# Side-chain recognition between a nanobody and molybdenum cofactor guanylyltransferase

The target is molybdenum cofactor guanylyltransferase from *Oceanospirillum*.

Target sequence: MSKQLNTIRPSEVTAVILAGGQGQRMGGQDKGWVSFNGRPMIHHVLSQVSPQVNHVLINANRSQKEYQSLGCDVVEDIEQGYHGPLMGMLTGLVSAKTDWVLFVPCDIPLLPEDIVQKLAAAIVDHGADIAVVHDGERLQPVISLMHRSLLPSLQEWLAAGKRKIDRWYMQHRMVVVRFDGSSDDFINLNTLQDVQALEQRL

Starting nanobody, numbered sequentially along the chain: EVQLVESGGGLVQPGRSLTLSCAASGFTFDLFAMGWYRQAPGKQRELVAAIVDRMADYADSVKGRFTISRDNAKNSIYLQMNSLRPEDTALYYCAASRFGLGDGFDYWGQGTQVTVSS

Co-folded model of the target and the binder:
């Protein structure tokens, strides 16, 4: 008797694009608005994730009006002064209205079209609460799909002064999901030189 | 079948170093959380160090003295134990889990004895 109840459907997922941290600047501007192949990076990320989810939130602490012009809800960190991605992720868990939340950074313009499908499948197959991307070479901790019920745990983690996402994941039923596609699928663009180099290869 | 085989235990003097190894088979090694546990006589088994991908965590009692490492090409983890103390005397177990630390570890080796004594 099979008890595999559910696939996780796009209607059950909110994507949160993390655009608000200190590491989200490049050449004096927000990374989301740096051009890649003739379009801002945020446009690339949004176009890849929107078809895979029910709703998209952009977590940003600057340029809110510019992000709002994309037709997405924009949420600022619920507490200021934090470093790293965890406060943006907490904000996303608070703001999402679906059970499952996808987190992606704004500087990975070549995200796979099937990222939600693969992460969701791993969660269902293994009964996990968190699926985290492995790009074939290393873990990508900021790219994950997780259940909203983790909200109290993340609140307690941050309240205890802890800031390391990977150690927080280790406290939960998490699975690592390896993507064996192009090595460029999860490339982060951290400098204008990185942008130019990738544009030349494409 | 999952197998975890520890080696490298032995008798050492206080202040010296020892390296434990664990060879793993029967699962997709790089997707698993791996760890070292120890159990001293009359005590409960305790986590010493754990590693998921390249992310390591340590018990407070061993921070700065022990280092866990992982070699995916050899399907192995290691525990470098420096500045050993008599209270480090224990049976050391390799452990593996497809999941993080939240549910504990599912697979265990048989252990390798470390004795720190004058």
């Amino acid at each position: 008797m099979s008890k595999q109840l559910n696939t996780i459907r796009p209607s059950e997922v909110t994507a949160v694009i993390l655009a608000g941290g200190q590491g989200q600047r490049m050449g004096g501007q927000d990374k989301g608005w740096v051009s890649f192949n003739g379009r801002p990076m945020i446009h690339h990320v949004l176009s890849q994730v929107s078809p895979q989810v029910n709703h998209v939130l952009i977590n940003a602490n600057r340029s809110q009006k510019e992000y709002q012009s994309l037709g997405c809800d924009v949420v600022e960190d619920i507490e200021q002064g934090y470093h790293g991605p965890l406060m943006g992720m907490l904000t996303g868990l608070v703001s999402a209205k679906t059970d499952w939340v996808l987190f992606v950074p704004c500087d990975i313009p070549l995200l796979p079209e099937d990222i939600v499908q693969k992460l969701a499948a791993a969660i269902v197959d293994h009964g996990a609460d968190i699926a985290v991307v492995h790009d074939g070479e290393r873990l990508q901790p900021v790219i994950s799909l997780m259940h909203r019920s983790l909200l109290p745990s993340l609140q307690e983690w941050l309240a205890a002064g802890k800031r390391k996402i990977d150690r927080w994941y280790m406290q939960h039923r998490m699975v690592v999901v390896r993507f064996d596609g192009s090595s460029d699928d999860f490339i982060n663009l951290n400098t204008l030189q990185d942008v130019q180099a990738l544009e030349q290869r494409l | 079948e999952v197998q975890l085989v520890e080696s490298g235990g032995g008798l050492v003097q206080p202040g010296r170093s020892l390296t434990l190894s664990c060879a793993a088979s029967g699962f997709t090694f790089d997707l698993f959380a791996m760890g070292w546990y120890r159990q001293a006589p009359g005590k409960q088994r305790e986590l010493v160090a754990a590693i998921v991908d390249r992310m390591a965590d340590y018990a407070d009692s061993v921070k700065g003295r022990f280092t866990i490492s992982r070699d995916n090409a050899k399907n192995s983890i290691y525990l470098q134990m420096n500045s050993l103390r008599p209270e480090d005397t224990a049976l050391y177990y390799c452990a593996a889990s497809r999941f993080g630390l939240g549910d504990g570890f599912d697979y265990w080796g048989q252990g390798t004895q470390v004795t720190v004594s004058s």

All structures and effects on binding are computed predictions, and none has been tested by experiment.

## 1. D53S

Against the starting design, the D53S mutant is predicted to bind more weakly. Asp53, in the binder's CDR2, rests against target Leu139 and hydrogen-bonds to its backbone. The shorter serine may be unable to reach that backbone, but the mutant cannot be placed reliably on the target, so the cause is uncertain. Asp53 stays.

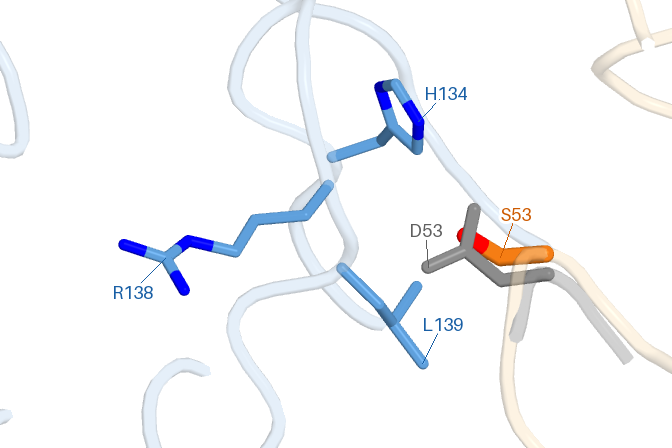
D53S beside target His134, Arg138 and Leu139, with the old side chain in gray, the new one in orange and target residues in blue. Dashes in these pictures mark polar contacts in a single prediction; the description keeps to bonds found in a majority of the models.

## 2. F99L

With F99L, predicted binding improves greatly. Phe99 in CDR3 lies against target His126, Arg173 and Val175, whereas leucine meets Ala128 and Arg173. Binder Gly102 also gains a backbone hydrogen bond with target His172, suggesting that the smaller side chain lets the loop settle more favorably. This mutant becomes the running best.

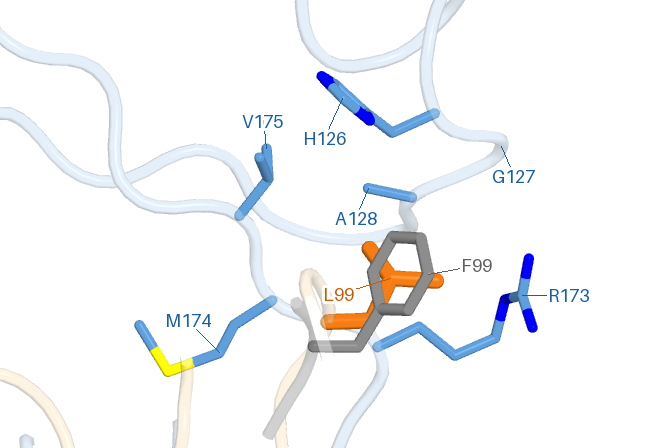
F99L among target His126, Ala128, Arg173 and Val175.

## 3. G100M, L101F and G102F

The computed effect of G100M, L101F and G102F together is unfavorable. In CDR3, Met100 keeps the backbone hydrogen bond to target Met174 and adds packing against Met170 and Met174. Binder Phe101, however, gives up leucine's packing and backbone bond with target Met170 for contact with His172 and Arg173, and Phe102 loses glycine's bond to His172.

Some CDR2 contacts also disappear, although binder Leu31 gains one with target Arg178. The combined bulk probably displaces the loop, and none of the mutations is kept.

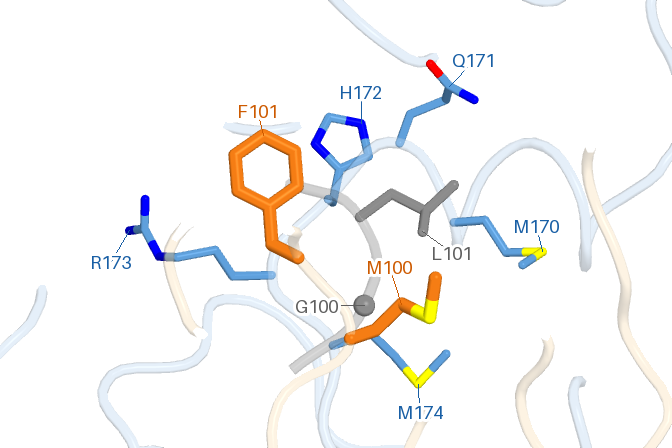
G100M and L101F along the target segment from Met170 to Met174.

## 4. L31H

Compared with the running best, the L31H mutant is expected to bind less tightly. Leu31 in CDR1 only grazes target Val176 and Arg178, and histidine grazes Val176 alone. The cost may be indirect, since binder Arg98 loses both its contact with target His126 and its hydrogen bond to the Val176 backbone. Leu31 is retained.

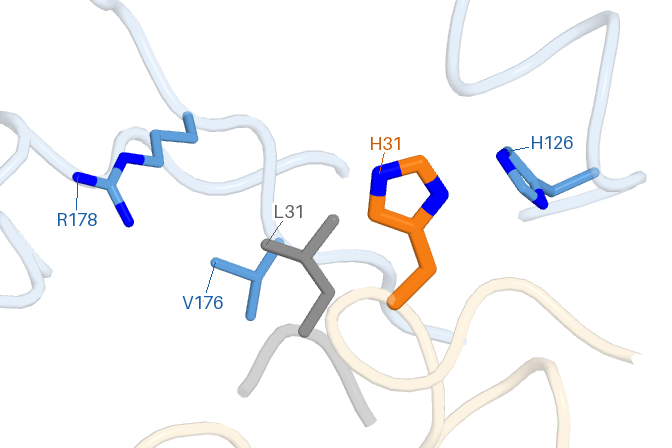
L31H near target His126, Val176 and Arg178.

## 5. D30I

For D30I, the modeled consequence is better binding. Asp30 in CDR1 forms a salt bridge with target Arg178, and isoleucine replaces it with packing against the same residue. An exposed ion pair often yields little once the cost of displacing water is paid, so nonpolar contact with the long arginine side chain may be worth more here. Ile30 enters the running best.

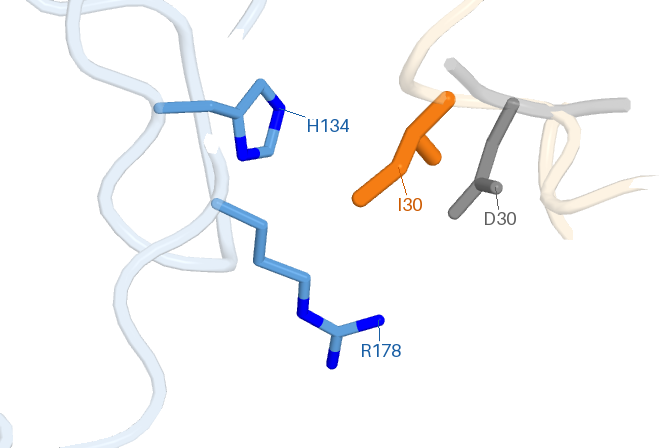
D30I beside target His134 and Arg178.

## 6. I30V

I30V has essentially no predicted effect. Valine preserves the contact with target Arg178 and also meets His134. Either branched, nonpolar side chain appears adequate, and the running best keeps isoleucine.

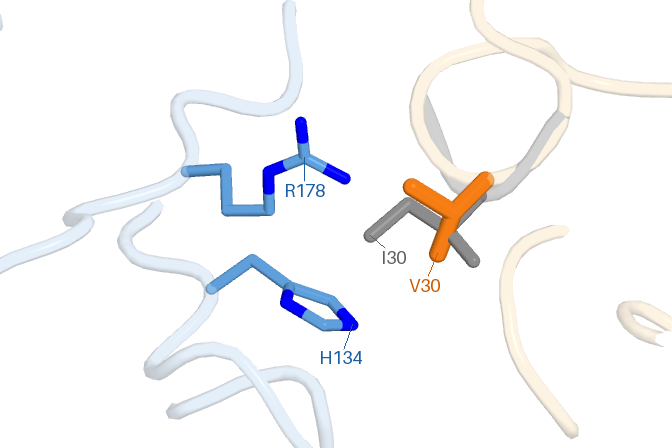
I30V with target His134 and Arg178.

## 7. M55W

Relative to the running best, the M55W mutant is predicted to bind more tightly. Met55 in CDR2 contacts target Asp166, Arg167 and Met170. Tryptophan leaves Arg167 but spreads across target Leu139, Pro141, Asp166, Tyr169, Met170 and Met174, while binder Asp57 gains contact with Met170. The broad indole ring plausibly helps by covering this largely nonpolar patch. Trp55 is carried forward.

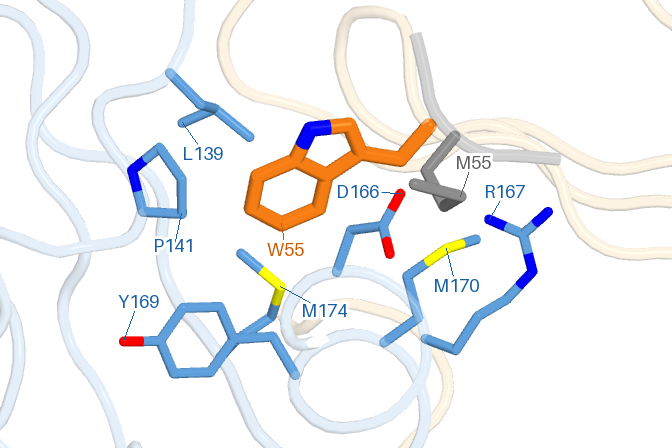
M55W against target Leu139, Pro141, Asp166, Tyr169, Met170 and Met174.

## 8. I30S, W55F and L99T

When I30S, W55F and L99T are combined, predicted binding worsens sharply. Binder Ser30 hardly reaches target Arg178. Phe55 retains target Leu139, Pro141 and Asp166 but loses Tyr169, Met170 and Met174. Thr99 loses target Ala128 and takes over from binder Gly100 in bonding to the Met174 backbone.

CDR2 also loses contacts with target Glu137 and Arg138. Reduced nonpolar coverage is a likely cause, although the mutations' shares cannot be separated. The running best is unchanged.

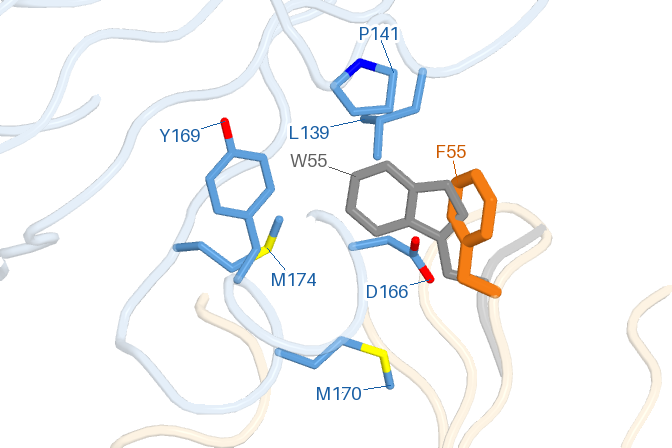
W55F with target Leu139, Pro141, Asp166, Tyr169, Met170 and Met174.

## 9. T28E

The computed effect of T28E is about neutral. Thr28 in CDR1 has no lasting contact with the target, while glutamate forms a salt bridge with target Arg178. Meanwhile, binder Arg54 loses its hydrogen bond to the backbone of target Glu137. The changes may cancel, or the new ion pair may simply contribute little. Thr28 stays.

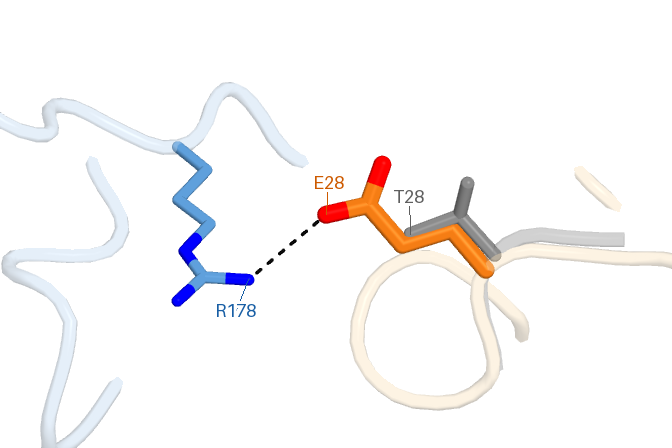
T28E beside target Arg178.

## 10. A33V, W55M and D103G

Set against the running best, the mutant carrying A33V, W55M and D103G is expected to bind more tightly. Val33 in CDR1 reaches target Met170, where alanine makes no steady contact. Met55 exchanges the tryptophan's broad patch for target Lys164, Asp166 and Arg167, and Gly103 in CDR3 gives up most of the aspartate's contact with target Arg173.

Elsewhere, binder Ile30 gains target His134 and binder Leu101 gains target Gln171, while the backbone bond to target Met174 passes from Gly100 to Leu99. Binder Arg54 and Asp57 lose contacts with target Glu137 and Met170, respectively.

Because tryptophan outperforms methionine as a single mutation, the benefit probably involves Val33 packing, Gly103 flexibility or both, but neither is tested alone. All three mutations are carried forward.

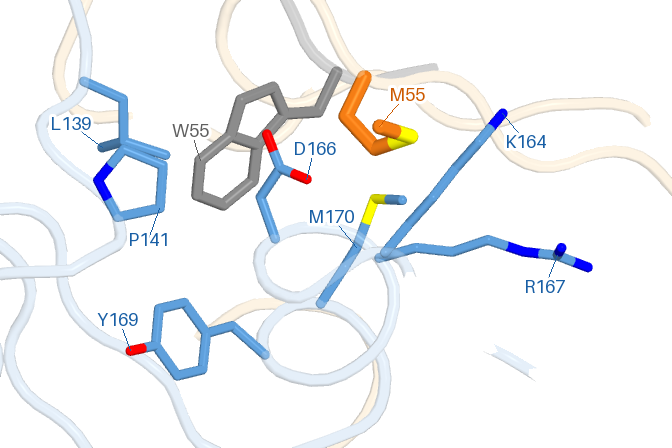
W55M among target Leu139, Pro141, Lys164, Asp166, Arg167 and Met170.

## 11. M55F

With M55F, predicted binding holds about level. The ring trades methionine's contacts with target Lys164 and Arg167 for Leu139 and Pro141, keeping Asp166. Binder Arg54 gains a hydrogen bond to the target Leu139 backbone, but binder Val33 loses target Met170. The exchange appears even, and Met55 remains.

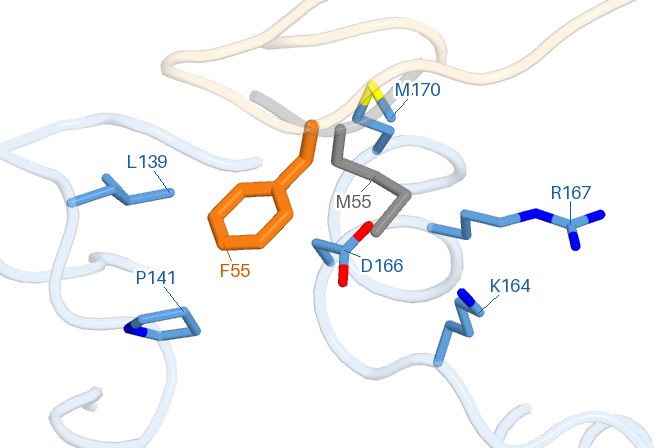
M55F near target Leu139, Pro141, Lys164, Asp166 and Arg167.

## 12. I30T, G102N and G103E

The modeled effect of I30T, G102N and G103E is strongly unfavorable. Binder Thr30 hydrogen-bonds to target Arg178 instead of lying against His134 and Arg178. Asn102 touches target Gln171 and His172 but lacks glycine's backbone bond, and Glu103 forms a salt bridge with target Arg173.

Binder Val33, Met55 and Asp57 also lose interactions. The new polar pairings apparently fail to repay the lost packing and backbone bonding, and the set is dropped.

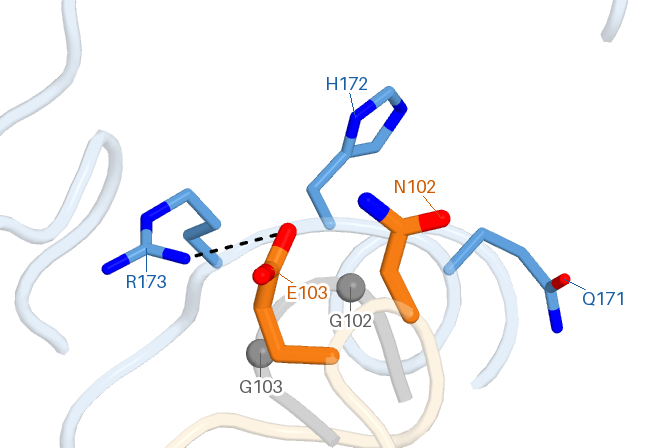
G102N and G103E beside target Gln171, His172 and Arg173.

## 13. A50F

Versus the running best, the A50F mutant is predicted to bind far more weakly. Ala50 in CDR2 only brushes target Met170. Phenylalanine makes fuller contact with it, and binder Leu99 gains target Val175. Yet binder Met55 loses target Lys164, and binder Asp57 loses its packing against Arg167 and its hydrogen bond to Gln171. The ring may act as a wedge that shifts CDR2 on the target helix. Ala50 is kept.

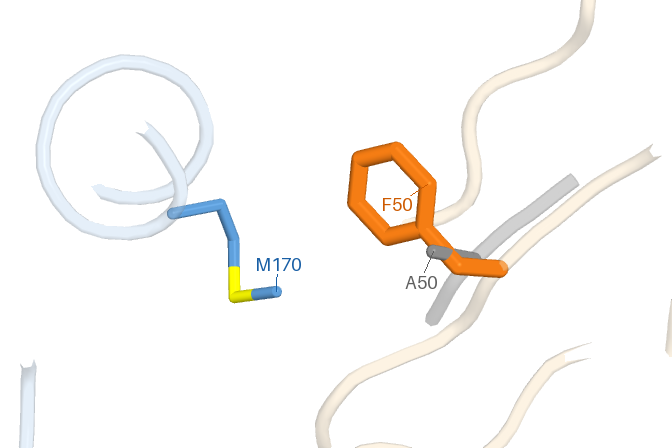
A50F next to target Met170.

## 14. G100S

On introducing G100S, computed binding worsens greatly. Binder Gly100 sits lightly against target Met170, His172 and Met174. Serine hydrogen-bonds to the target backbone at Tyr169, His172 and Met174 and presses against both methionines.

Around it, binder Val33 loses target Met170, and binder Met55 shifts from target Lys164 and Arg167 to Leu139. The many new contacts do not explain so large a loss. The loop may need glycine's small size or backbone freedom, which would also fit the earlier mutant containing Met100. Gly100 stays.

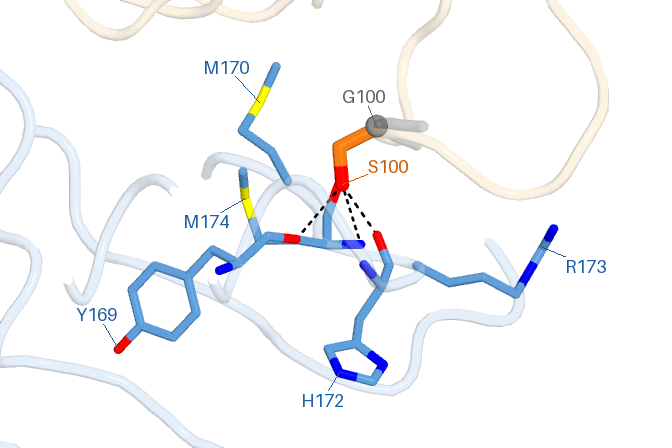
G100S among target Tyr169, Met170, His172 and Met174.

## 15. I51L, R98G and L101D

The predicted effect of I51L, R98G and L101D is highly unfavorable. In the running best, Ile51 of CDR2 skims target Met170, and Arg98 of CDR3 engages target His126 and the Val176 backbone. Binder Leu101 covers target Met170 and Gln171 and bonds to the Met170 backbone.

No dependable bound arrangement emerges for the mutant, so its contacts are unknown. Removing the arginine side chain and placing a charge beside methionine could both be costly. None of the mutations is adopted.

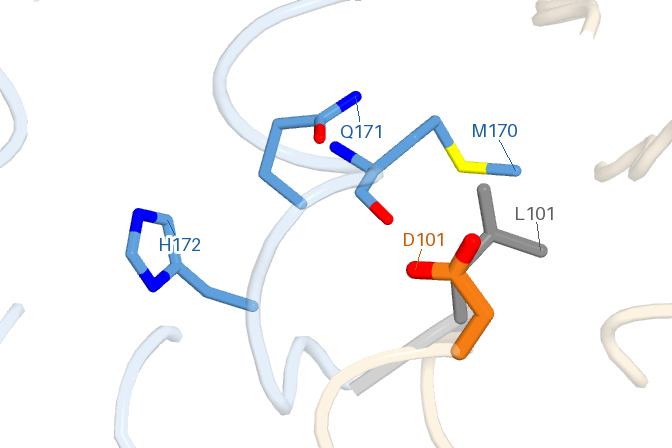
L101D near target Met170, Gln171 and His172.

## 16. M55F, D57H and R98V

The mutant with M55F, D57H and R98V is expected to bind more weakly than the running best. Binder Phe55 again meets target Leu139, Pro141 and Asp166. His57 in CDR2 forfeits the aspartate's salt bridge with target Arg167 and hydrogen bond to Gln171. Binder Val98 still touches target His126 but loses the bond to the Val176 backbone.

Since M55F alone is about neutral, the lost polar interactions at positions 57 and 98 are the likelier cause, though neighboring contacts also rearrange. The running best stands.

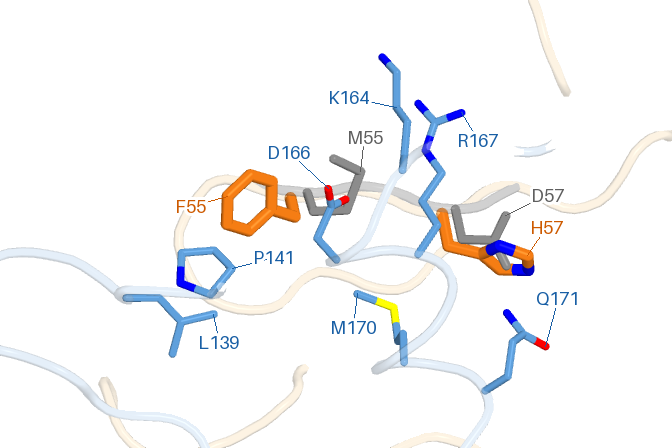
M55F and D57H with target Leu139, Pro141, Asp166, Arg167 and Gln171.

## 17. V33P, A56T and R98I

With V33P, A56T and R98I, modeled binding falls steeply. The mutations replace binder Val33, which contacts target Met170; Ala56, which lightly touches target Arg167 and Met170 from CDR2; and Arg98, which engages target His126 and Val176. The mutant's placement is too uncertain to assign new contacts. Proline may distort the binder's backbone, and an isoleucine side chain cannot donate arginine's hydrogen bond, but neither effect is isolated. The set is discarded.

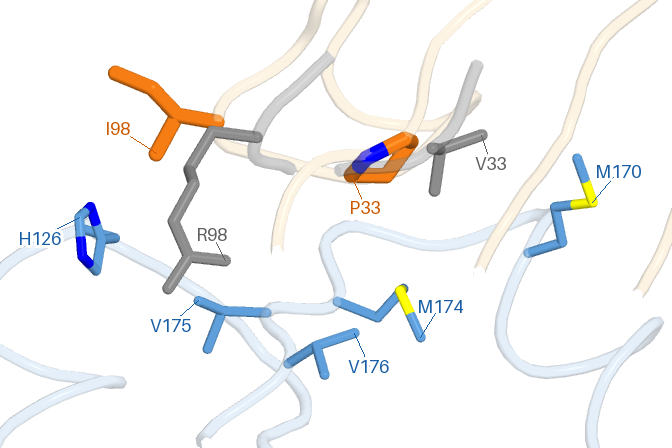
R98I and V33P with target His126, Met170 and Val176.

## 18. L99T

The computed effect of L99T is close to nil. Like leucine, threonine contacts target His126 and makes a backbone hydrogen bond with Met174, while exchanging Ala128 for Arg173. This tolerance suggests that the earlier loss with I30S, W55F and L99T owes more to positions 30 and 55, although the surrounding sequence differs. Leu99 is retained.

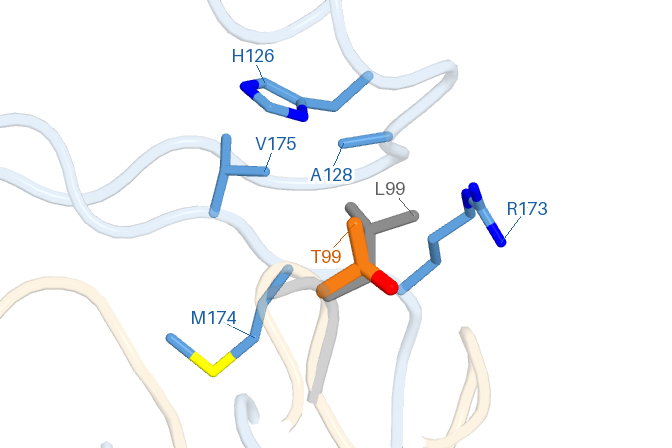
L99T among target His126, Ala128, Arg173 and Met174.

## What the target wants from a binder

The best design overall is mutant 10, which differs from the start by D30I, A33V, F99L and D103G. Its interface is modeled with confidence, and it is predicted to bind far better than the starting nanobody.

Final sequence: EVQLVESGGGLVQPGRSLTLSCAASGFTFILFVMGWYRQAPGKQRELVAAIVDRMADYADSVKGRFTISRDNAKNSIYLQMNSLRPEDTALYYCAASRLGLGGGFDYWGQGTQVTVSS

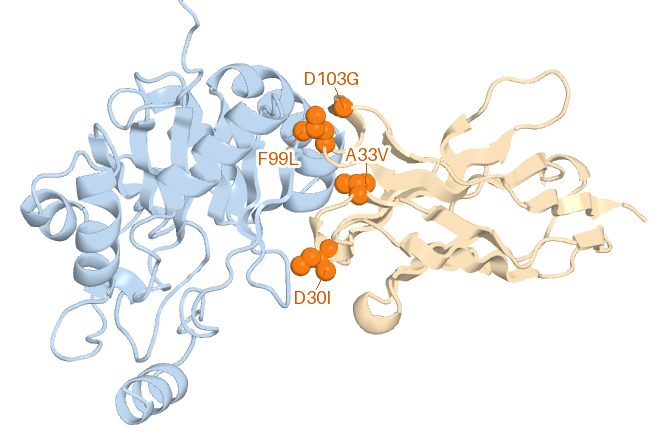
The whole final complex, with the target in pale blue, the binder in pale orange and the side chains that differ from the start as orange spheres.

The predictions favor nonpolar contact around target Met170, supplied by binder Val33, Val52 and Leu101, together with a CDR3 backbone that hydrogen-bonds to target Met170, His172 and Met174. In that loop, they favor leucine or threonine over phenylalanine at 99, and glycine at 100. The best design also has glycine at 102 and 103, although these positions are varied only in combination.

At binder position 30, the models prefer isoleucine or valine against target Arg178. Position 55 accepts large hydrophobic side chains, with phenylalanine matching methionine and tryptophan exceeding it in the background where they are directly compared. The polar groups that appear worth preserving are binder Asp53 at the target Leu139 backbone and, on less direct evidence, Asp57 at target Arg167 and Gln171, and Arg98 at the target Val176 backbone.

The predictions argue against a bulky ring at binder position 50, histidine in place of Leu31, and even a small side chain at 100. Mutants that add salt bridges to target Arg173 or Arg178 show no computed gain. Overall, the models favor adding nonpolar contact where there is room for it, while keeping small residues where the two proteins already fit closely.